Client: My target is a transcriptional regulator from Snodgrassella, possibly just one domain, and my binder is a nanobody.

Target sequence: MNIYIQKAIKKVGSQAKLARKLKISKGAVSSWLRGINNVPPKKALEIEKLTNISAISIVFPDRENKNDNPSKPDFE

Starting nanobody: QVQLQESGGGSVQAGGSLTLSCAASGYGFRLEVAGWFRQAPGKENEGVAAIDISEGAATYADSVKGRFTISRDNAKDTVYLRMNSLKPEDTAIYYCASGVLDLSTGKRKQYWGQGTQVTVSS

Predicted starting complex, target first:
Amino acid sequence: MNIYIQKAIKKVGSQAKLARKLKISKGAVSSWLRGINNVPPKKALEIEKLTNISAISIVFPDRENKNDNPSKPDFE
Amino acid sequence: QVQLQESGGGSVQAGGSLTLSCAASGYGFRLEVAGWFRQAPGKENEGVAAIDISEGAATYADSVKGRFTISRDNAKDTVYLRMNSLKPEDTAIYYCASGVLDLSTGKRKQYWGQGTQVTVSS
């Protein structure tokens, strides 16, 4: 799950509302939320403008979830 | 499995420039997004830049806008960070990351490099 997309949905009100503001399908937002598709940086920037959530965190949500990817470096 | 390897780090004087490279290697993959993160001693990691591999559209942290440029060479599966007008506060370990499609499974996974040190002296 992309926790930053989850936060964006919460701030805007719903998946449908976020999809409408971004001019994309609700299915595309759902695929980002579930981690099925990578969030394009251009769309992540649009989300940042709407919500003040970091676009780079939206693109790379696993940075905060250190146990999901064994190749991921350990940050202090 | 995909491996990301950073290179191009080093020491420079303030005002100087460096270009970091991140080469992806492995089999049966396609890079979709890539980015750079950095971690200075005693600080949390900070996203620096991200790029859409197919479209080339990029975004930057406010702290580096106008000084850093992310780019890619899709033929080499390599992502670059050109860093100009370097400041002592840019001193950090720089990590590349990429969101990658596994062509055999259709599944996506994010990979991270091991980091390269950048040191900027005043």
């Amino acid at each position: 799950m992309n926790i930053y997309i989850q936060k964006a949905i919460k701030k805007v009100g719903s998946q449908a509302k976020l999809a409408r503001k971004l001019k994309i399908s609700k299915g595309a937002v759902s695929s980002w939320l579930r981690g099925i598709n990578n969030v394009p940086p251009k769309k992540a920037l649009e989300i940042e403008k709407l919500t003040n959530i970091s676009a780079i965190s939206i693109v790379f949500p696993d940075r905060e979830n250190k146990n999901d990817n064994p190749s991921k470096p350990d940050f202090e | 499995q995909v491996q990301l390897q950073e290179s191009g780090g080093g020491s420079v004087q303030a005002g100087g420039s460096l270009t970091l490279s991140c080469a992806a290697s492995g089999y049966g993959f396609r890079l979709e997004v890539a980015g750079w993160f950095r971690q200075a001693p005693g600080k949390e990691n900070e996203g620096v830049a991200a790029i859409d591999i197919s479209e080339g559209a990029a975004t930057y942290a406010d702290s580096v806008k106008g000084r850093f440029t992310i780019s890619r060479d899709n033929a080499k599966d390599t992502v670059y960070l050109r860093m100009n007008s370097l400041k002592p506060e840019d001193t950090a370990i720089y990590y590349c990351a990429s969101g990658v499609l596994d062509l055999s499974t259709g599944k996506r996974k994010q990979y991270w490099g091991q980091g390269t040190q950048v040191t900027v002296s005043s």

How does it sit?

Consultant: Every structure and binding outcome here is a prediction from modeled complexes, not a measurement. Numbering runs sequentially along each chain, without an antibody scheme.

The nanobody's V33, F37, A97 and Q110 gather around target F60, while V33 and D52 meet target P41. Its E32 and R108 hydrogen-bond to target N38 and N37, respectively. Framework residues Q39, N45, Y95 and W112 together cover target R63, K72, P73 and F75.

Client: What would you expect the substitution G35→Y to do to binding strength?

Consultant: Probably weaken it. This CDR1 glycine only grazes target F60, and the mutant has no reliable pose. There may be too little room for a tyrosine ring.

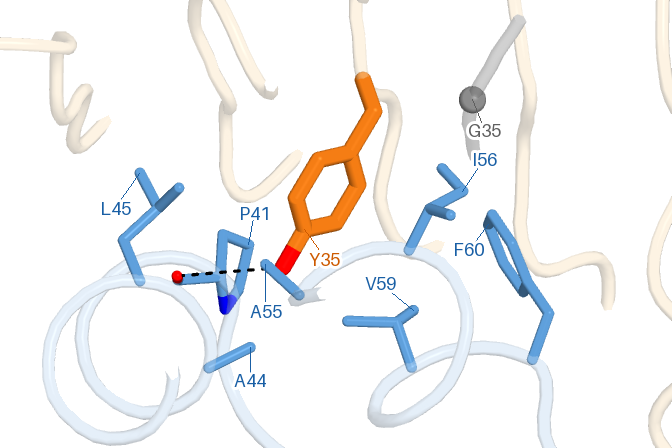
G35→Y near target I56, V59 and F60, with the old side chain gray, the new one orange and target residues blue. Each close-up shows one of several predicted models, with close polar atoms joined by dashes; a bond that most other predictions lack is treated as absent in the text.

Client: Would I regret ordering A50→Y/I51→F/D52→A/G99→E?

Consultant: Probably; predicted binding gets far worse. In CDR2, D52 rests on target P41, while A50 and I51 skim the surface, as does G99 in CDR3. The mutant cannot be placed confidently. Added bulk may crowd the interface, but no single substitution can be blamed.

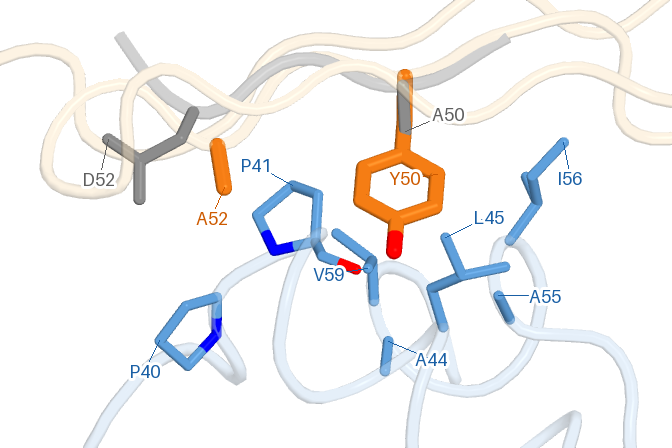
A50→Y and D52→A laid onto the parent's pose, near target P41, L45 and I56.

Client: Should D52→F go into affinity maturation?

Consultant: Yes; it is predicted to boost binding. The aspartate packs only against target P41, whereas phenylalanine also reaches L45, A55 and V59. The pose shifts, bringing nanobody A50 onto target I56 and costing E32 its hydrogen bond to target N38. Covering that hydrophobic patch plausibly outweighs the loss. This mutant becomes the parent, the best design so far and the base for further substitutions.

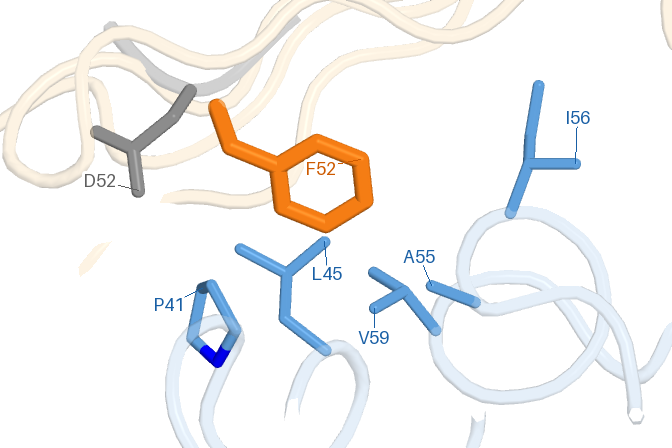
D52→F by target P41, L45, A55 and V59, with the old binder laid onto the new pose.

Client: Does G99→W/Y111→G improve affinity?

Consultant: No, predicted affinity drops. Tryptophan spreads over target N38, V39, P41, V59 and F60, where glycine barely reaches F60, but nanobody E32 leaves target P41. Position 111, also in CDR3, has no steady contact either way. The extra packing doesn't explain the drop; glycine at 111 might loosen the loop.

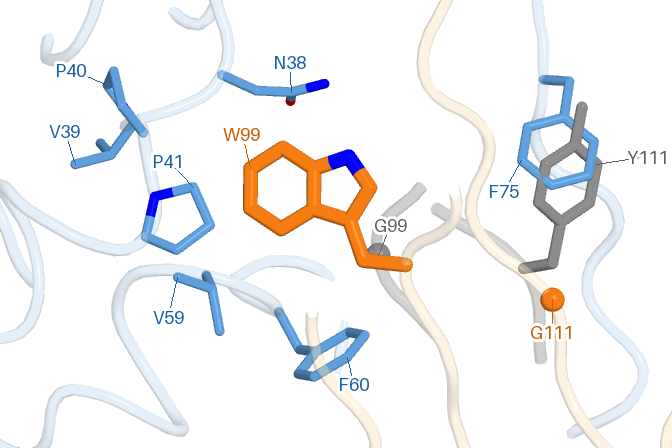
G99→W and Y111→G with target N38, P41, V59, F60 and F75.

Client: How should F52→L/Y111→D rank against the parent?

Consultant: Far below it in predicted binding. No convincing pose emerges. Leucine may cover the target's P41 patch less well than the ring does, though the new charge at 111 could also matter.

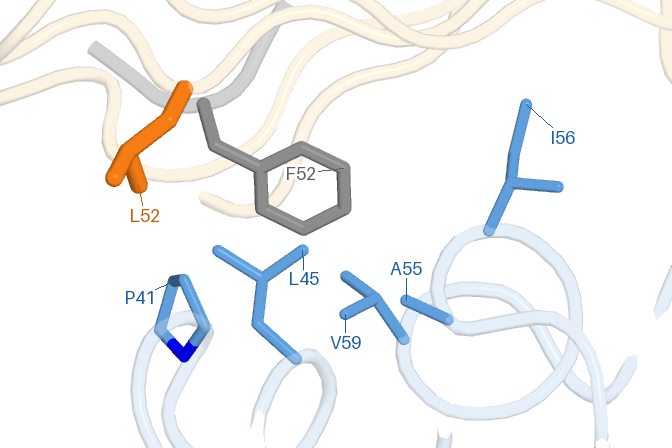
F52→L laid onto the parent's pose, beside target P41, L45, A55 and V59.

Client: Is A50→V a downgrade?

Consultant: Yes, a predicted downgrade. Both side chains lie against target I56, and nanobody T59 now joins them. The contacts don't account for the loss, though a branched side chain may fit awkwardly here.

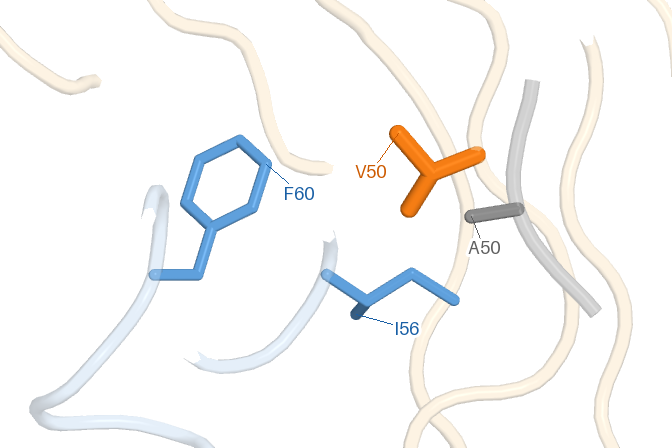
A50→V beside target I56 and F60.

Client: What should F52→L/Y111→S do to binding?

Consultant: Probably weaken it greatly. Again the pose is unresolved. Serine is uncharged, so charge at 111 cannot be the whole story, but both mutants give up the aromatic rings at 52 and 111.

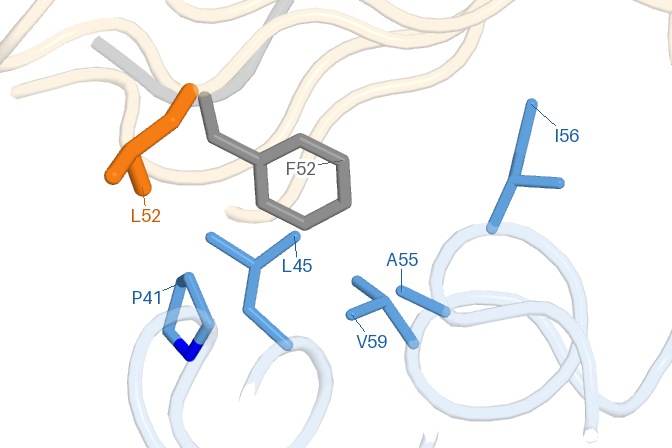
F52→L laid onto the parent's pose, facing target P41, L45, I56 and V59.

Client: Would I regret F52→L/S98→I/G99→E/Y111→N?

Consultant: Probably; modeled binding is much worse. S98 and G99 in CDR3 only brush target F60, and the mutant that enlarges them has no dependable pose. Leucine at 52 is a recurring suspect, but it always comes with a substitution at 111.

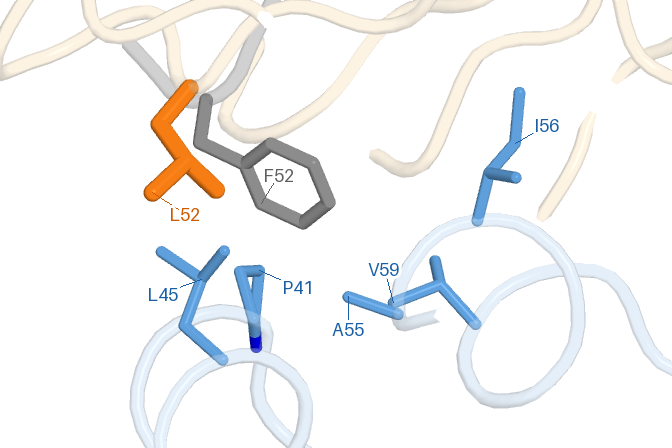
F52→L laid onto the parent's pose, near target P41, A55 and V59.

Client: Should Y111→F go into maturation?

Consultant: It's optional; predicted binding is about the same. Neither ring holds a steady target contact, so the hydroxyl appears dispensable. The parent keeps its tyrosine.

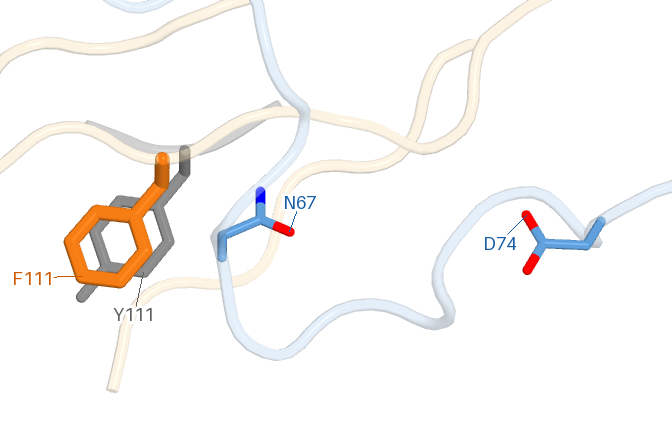
Y111→F with target N67 and D74.

Client: Does E55→D/R108→V raise affinity?

Consultant: No, predicted affinity falls sharply. In the parent, E55 in CDR2 lies against target K42 and L45. R108 in CDR3 packs against target P40 and P41 and makes a backbone hydrogen bond to N38. The mutant has no trustworthy pose, perhaps because both replacements lack the reach.

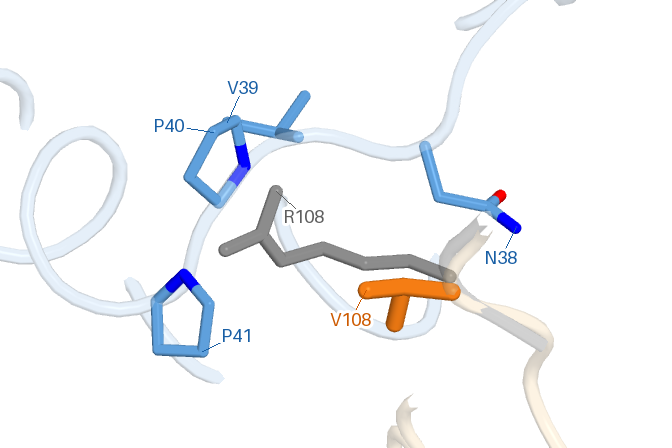
R108→V laid onto the parent's pose, near target N38, P40 and P41.

Client: Where does E55→D/K109→L rank?

Consultant: Below the parent, by prediction. Aspartate loses glutamate's contacts with target K42 and L45, while position 109 in CDR3 skims target N38 either way. The pose shifts and nanobody F52 slips off target A55. Shortening residue 55 is a plausible cause, though it isn't isolated.

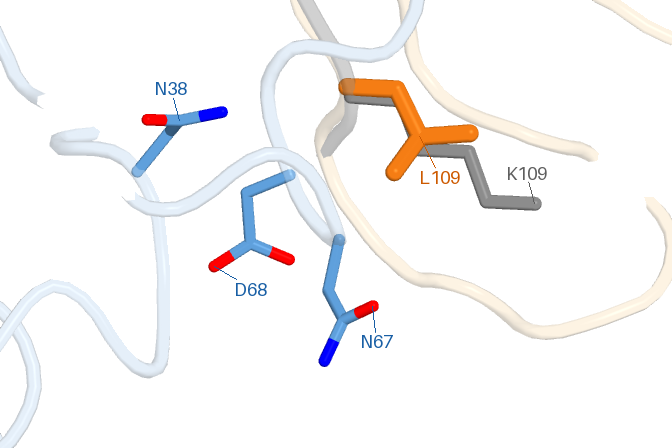
K109→L with target N38, N67 and D68.

Client: Is F52→D/G99→K/D102→Y/K109→R a step down?

Consultant: Yes, in the predictions. CDR3 gains contacts in a shifted pose: K99 hydrogen-bonds to target N38 and the V59 backbone, Y102 meets target F75, and R109 forms a salt bridge with target D74. But D52 keeps only target P41, and nanobody E55 leaves target L45. Uncovering that patch may outweigh the gains.

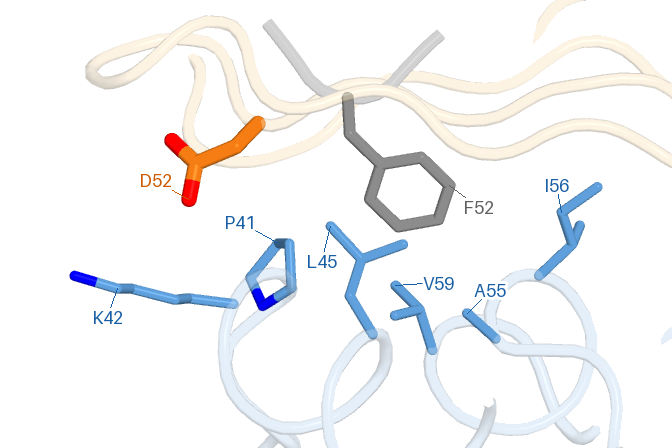
F52→D near target P41, L45, A55 and V59.

Client: What do you expect from A57→Q/G99→K/Q110→E/Y111→F?

Consultant: Probably stronger binding. Q57 in CDR2 packs against target L45, which alanine hardly reaches. K99 lies along target V59 and F60, hydrogen-bonding to N38 and the V59 backbone. E110 gives up glutamine's bond to that backbone but gains a salt bridge with target K72 and a backbone bond to N69. F111 merely grazes target S71.

The pose shifts, and nanobody Q39 engages target F75 and E76. Positions 99 and 110 may complement each other, although the credit belongs to the set. This is the new parent.

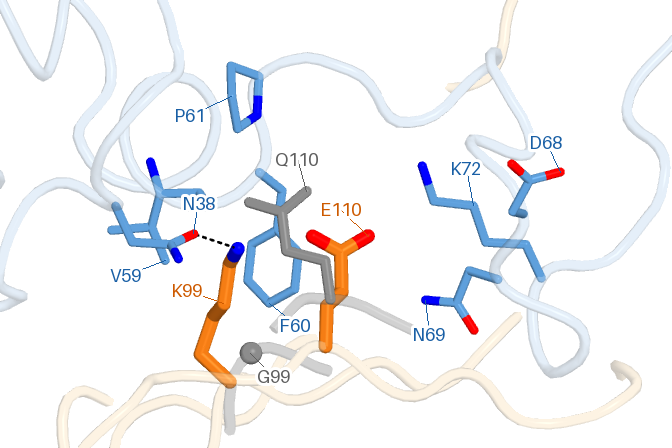
Q110→E and G99→K among target N38, V59, F60, N69 and K72.

Client: Would I regret A50→V/Q57→F?

Consultant: Probably; computed binding is far worse. V50 adds target F60 to its I56 contact, and F57 stays on target L45. However, nanobody E55 loses target K42, and E110 approaches the like-charged target D62. Valine at 50 is suspect, since it also hurts on its own.

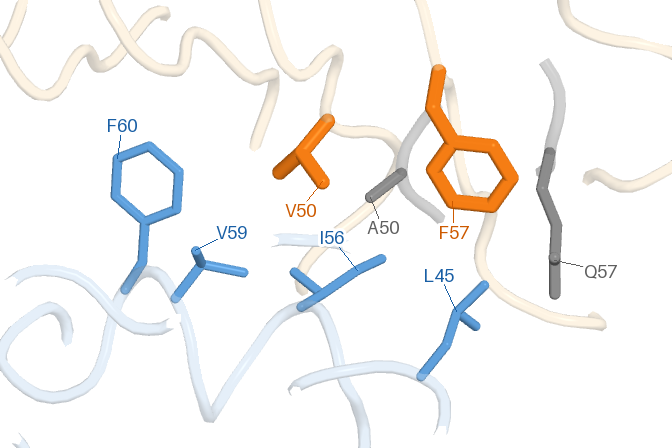
A50→V and Q57→F with target L45, I56 and F60.

Client: Should F52→D/K99→A/L101→S/F111→Y go into maturation?

Consultant: No; it is predicted to undermine binding severely. The nanobody adopts a different pose, with D52 on target P41 and K42. Alanine loses K99's hydrogen bonds and packing, while S101 and Y111 in CDR3 make no steady contact. Removing both the ring at 52 and the lysine may leave too little to hold the original arrangement.

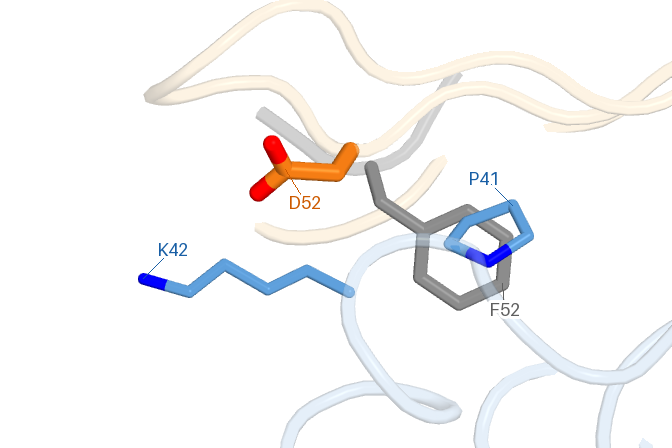
F52→D beside target P41 and K42, with the old binder laid onto the new pose.

Client: Does F52→D/Q57→F improve affinity?

Consultant: Yes, predicted affinity improves. D52 retains only target P41, but F57 spans P41, K42 and L45, where glutamine packs only on L45. Nanobody E32 regains its hydrogen bond to target N38, although A50 leaves target I56 and nanobody D62 nears the like-charged target E48. The ring at 57 seems to take over part of F52's job, and may fit better beside a smaller residue. This mutant is carried forward.

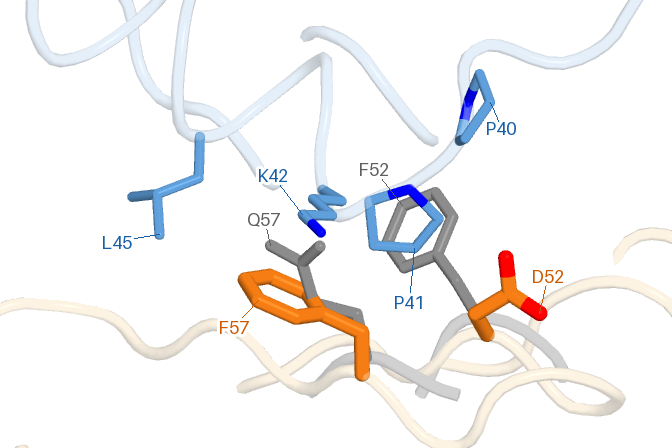
F52→D and Q57→F by target P41, K42 and L45, with the old binder laid onto the new pose.

Client: Which design is best overall?

Consultant: That one, with a confidently modeled interface and far better predicted binding than the start. Its net changes are A57→F/G99→K/Q110→E/Y111→F.

Final nanobody: QVQLQESGGGSVQAGGSLTLSCAASGYGFRLEVAGWFRQAPGKENEGVAAIDISEGFATYADSVKGRFTISRDNAKDTVYLRMNSLKPEDTAIYYCASKVLDLSTGKRKEFWGQGTQVTVSS

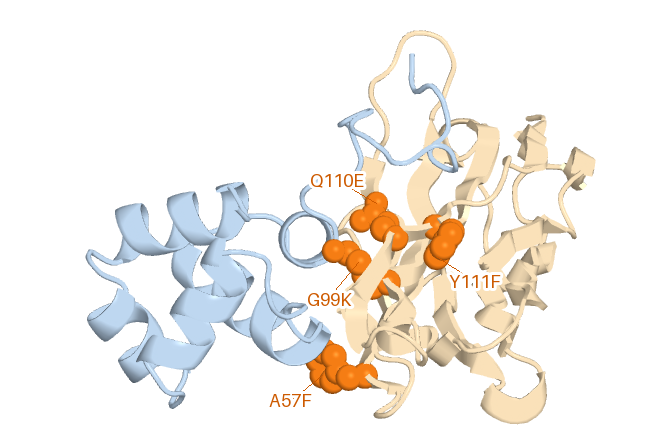
The whole final complex, with the target pale blue, the binder pale orange and side chains that differ from the start as orange spheres.

Client: So what does this target want from a binder?

Consultant: The predictions favor an aromatic ring from CDR2 over target P41 and L45, either F52 or, in the best design, F57 beside D52. They favor hydrophobic packing around target F60 from nanobody V33, F37 and A97. Lysine at 99 suits the target's exposed V59 backbone, though it doesn't guarantee a gain. Its companion E110 keeps a backbone bond to target N69 in the final model. Framework Q39, N45, Y95 and W112 supply hydrogen bonds and aromatic packing along target R63 and S71 to E76.

The predictions favor keeping positions 35 and 50 small. With less certainty, because these substitutions come in combinations, they argue against leucine at 52, glutamate or tryptophan at 99, shortening E55 or R108, and losing the ring at 111. Extra contacts alone don't ensure better predicted binding.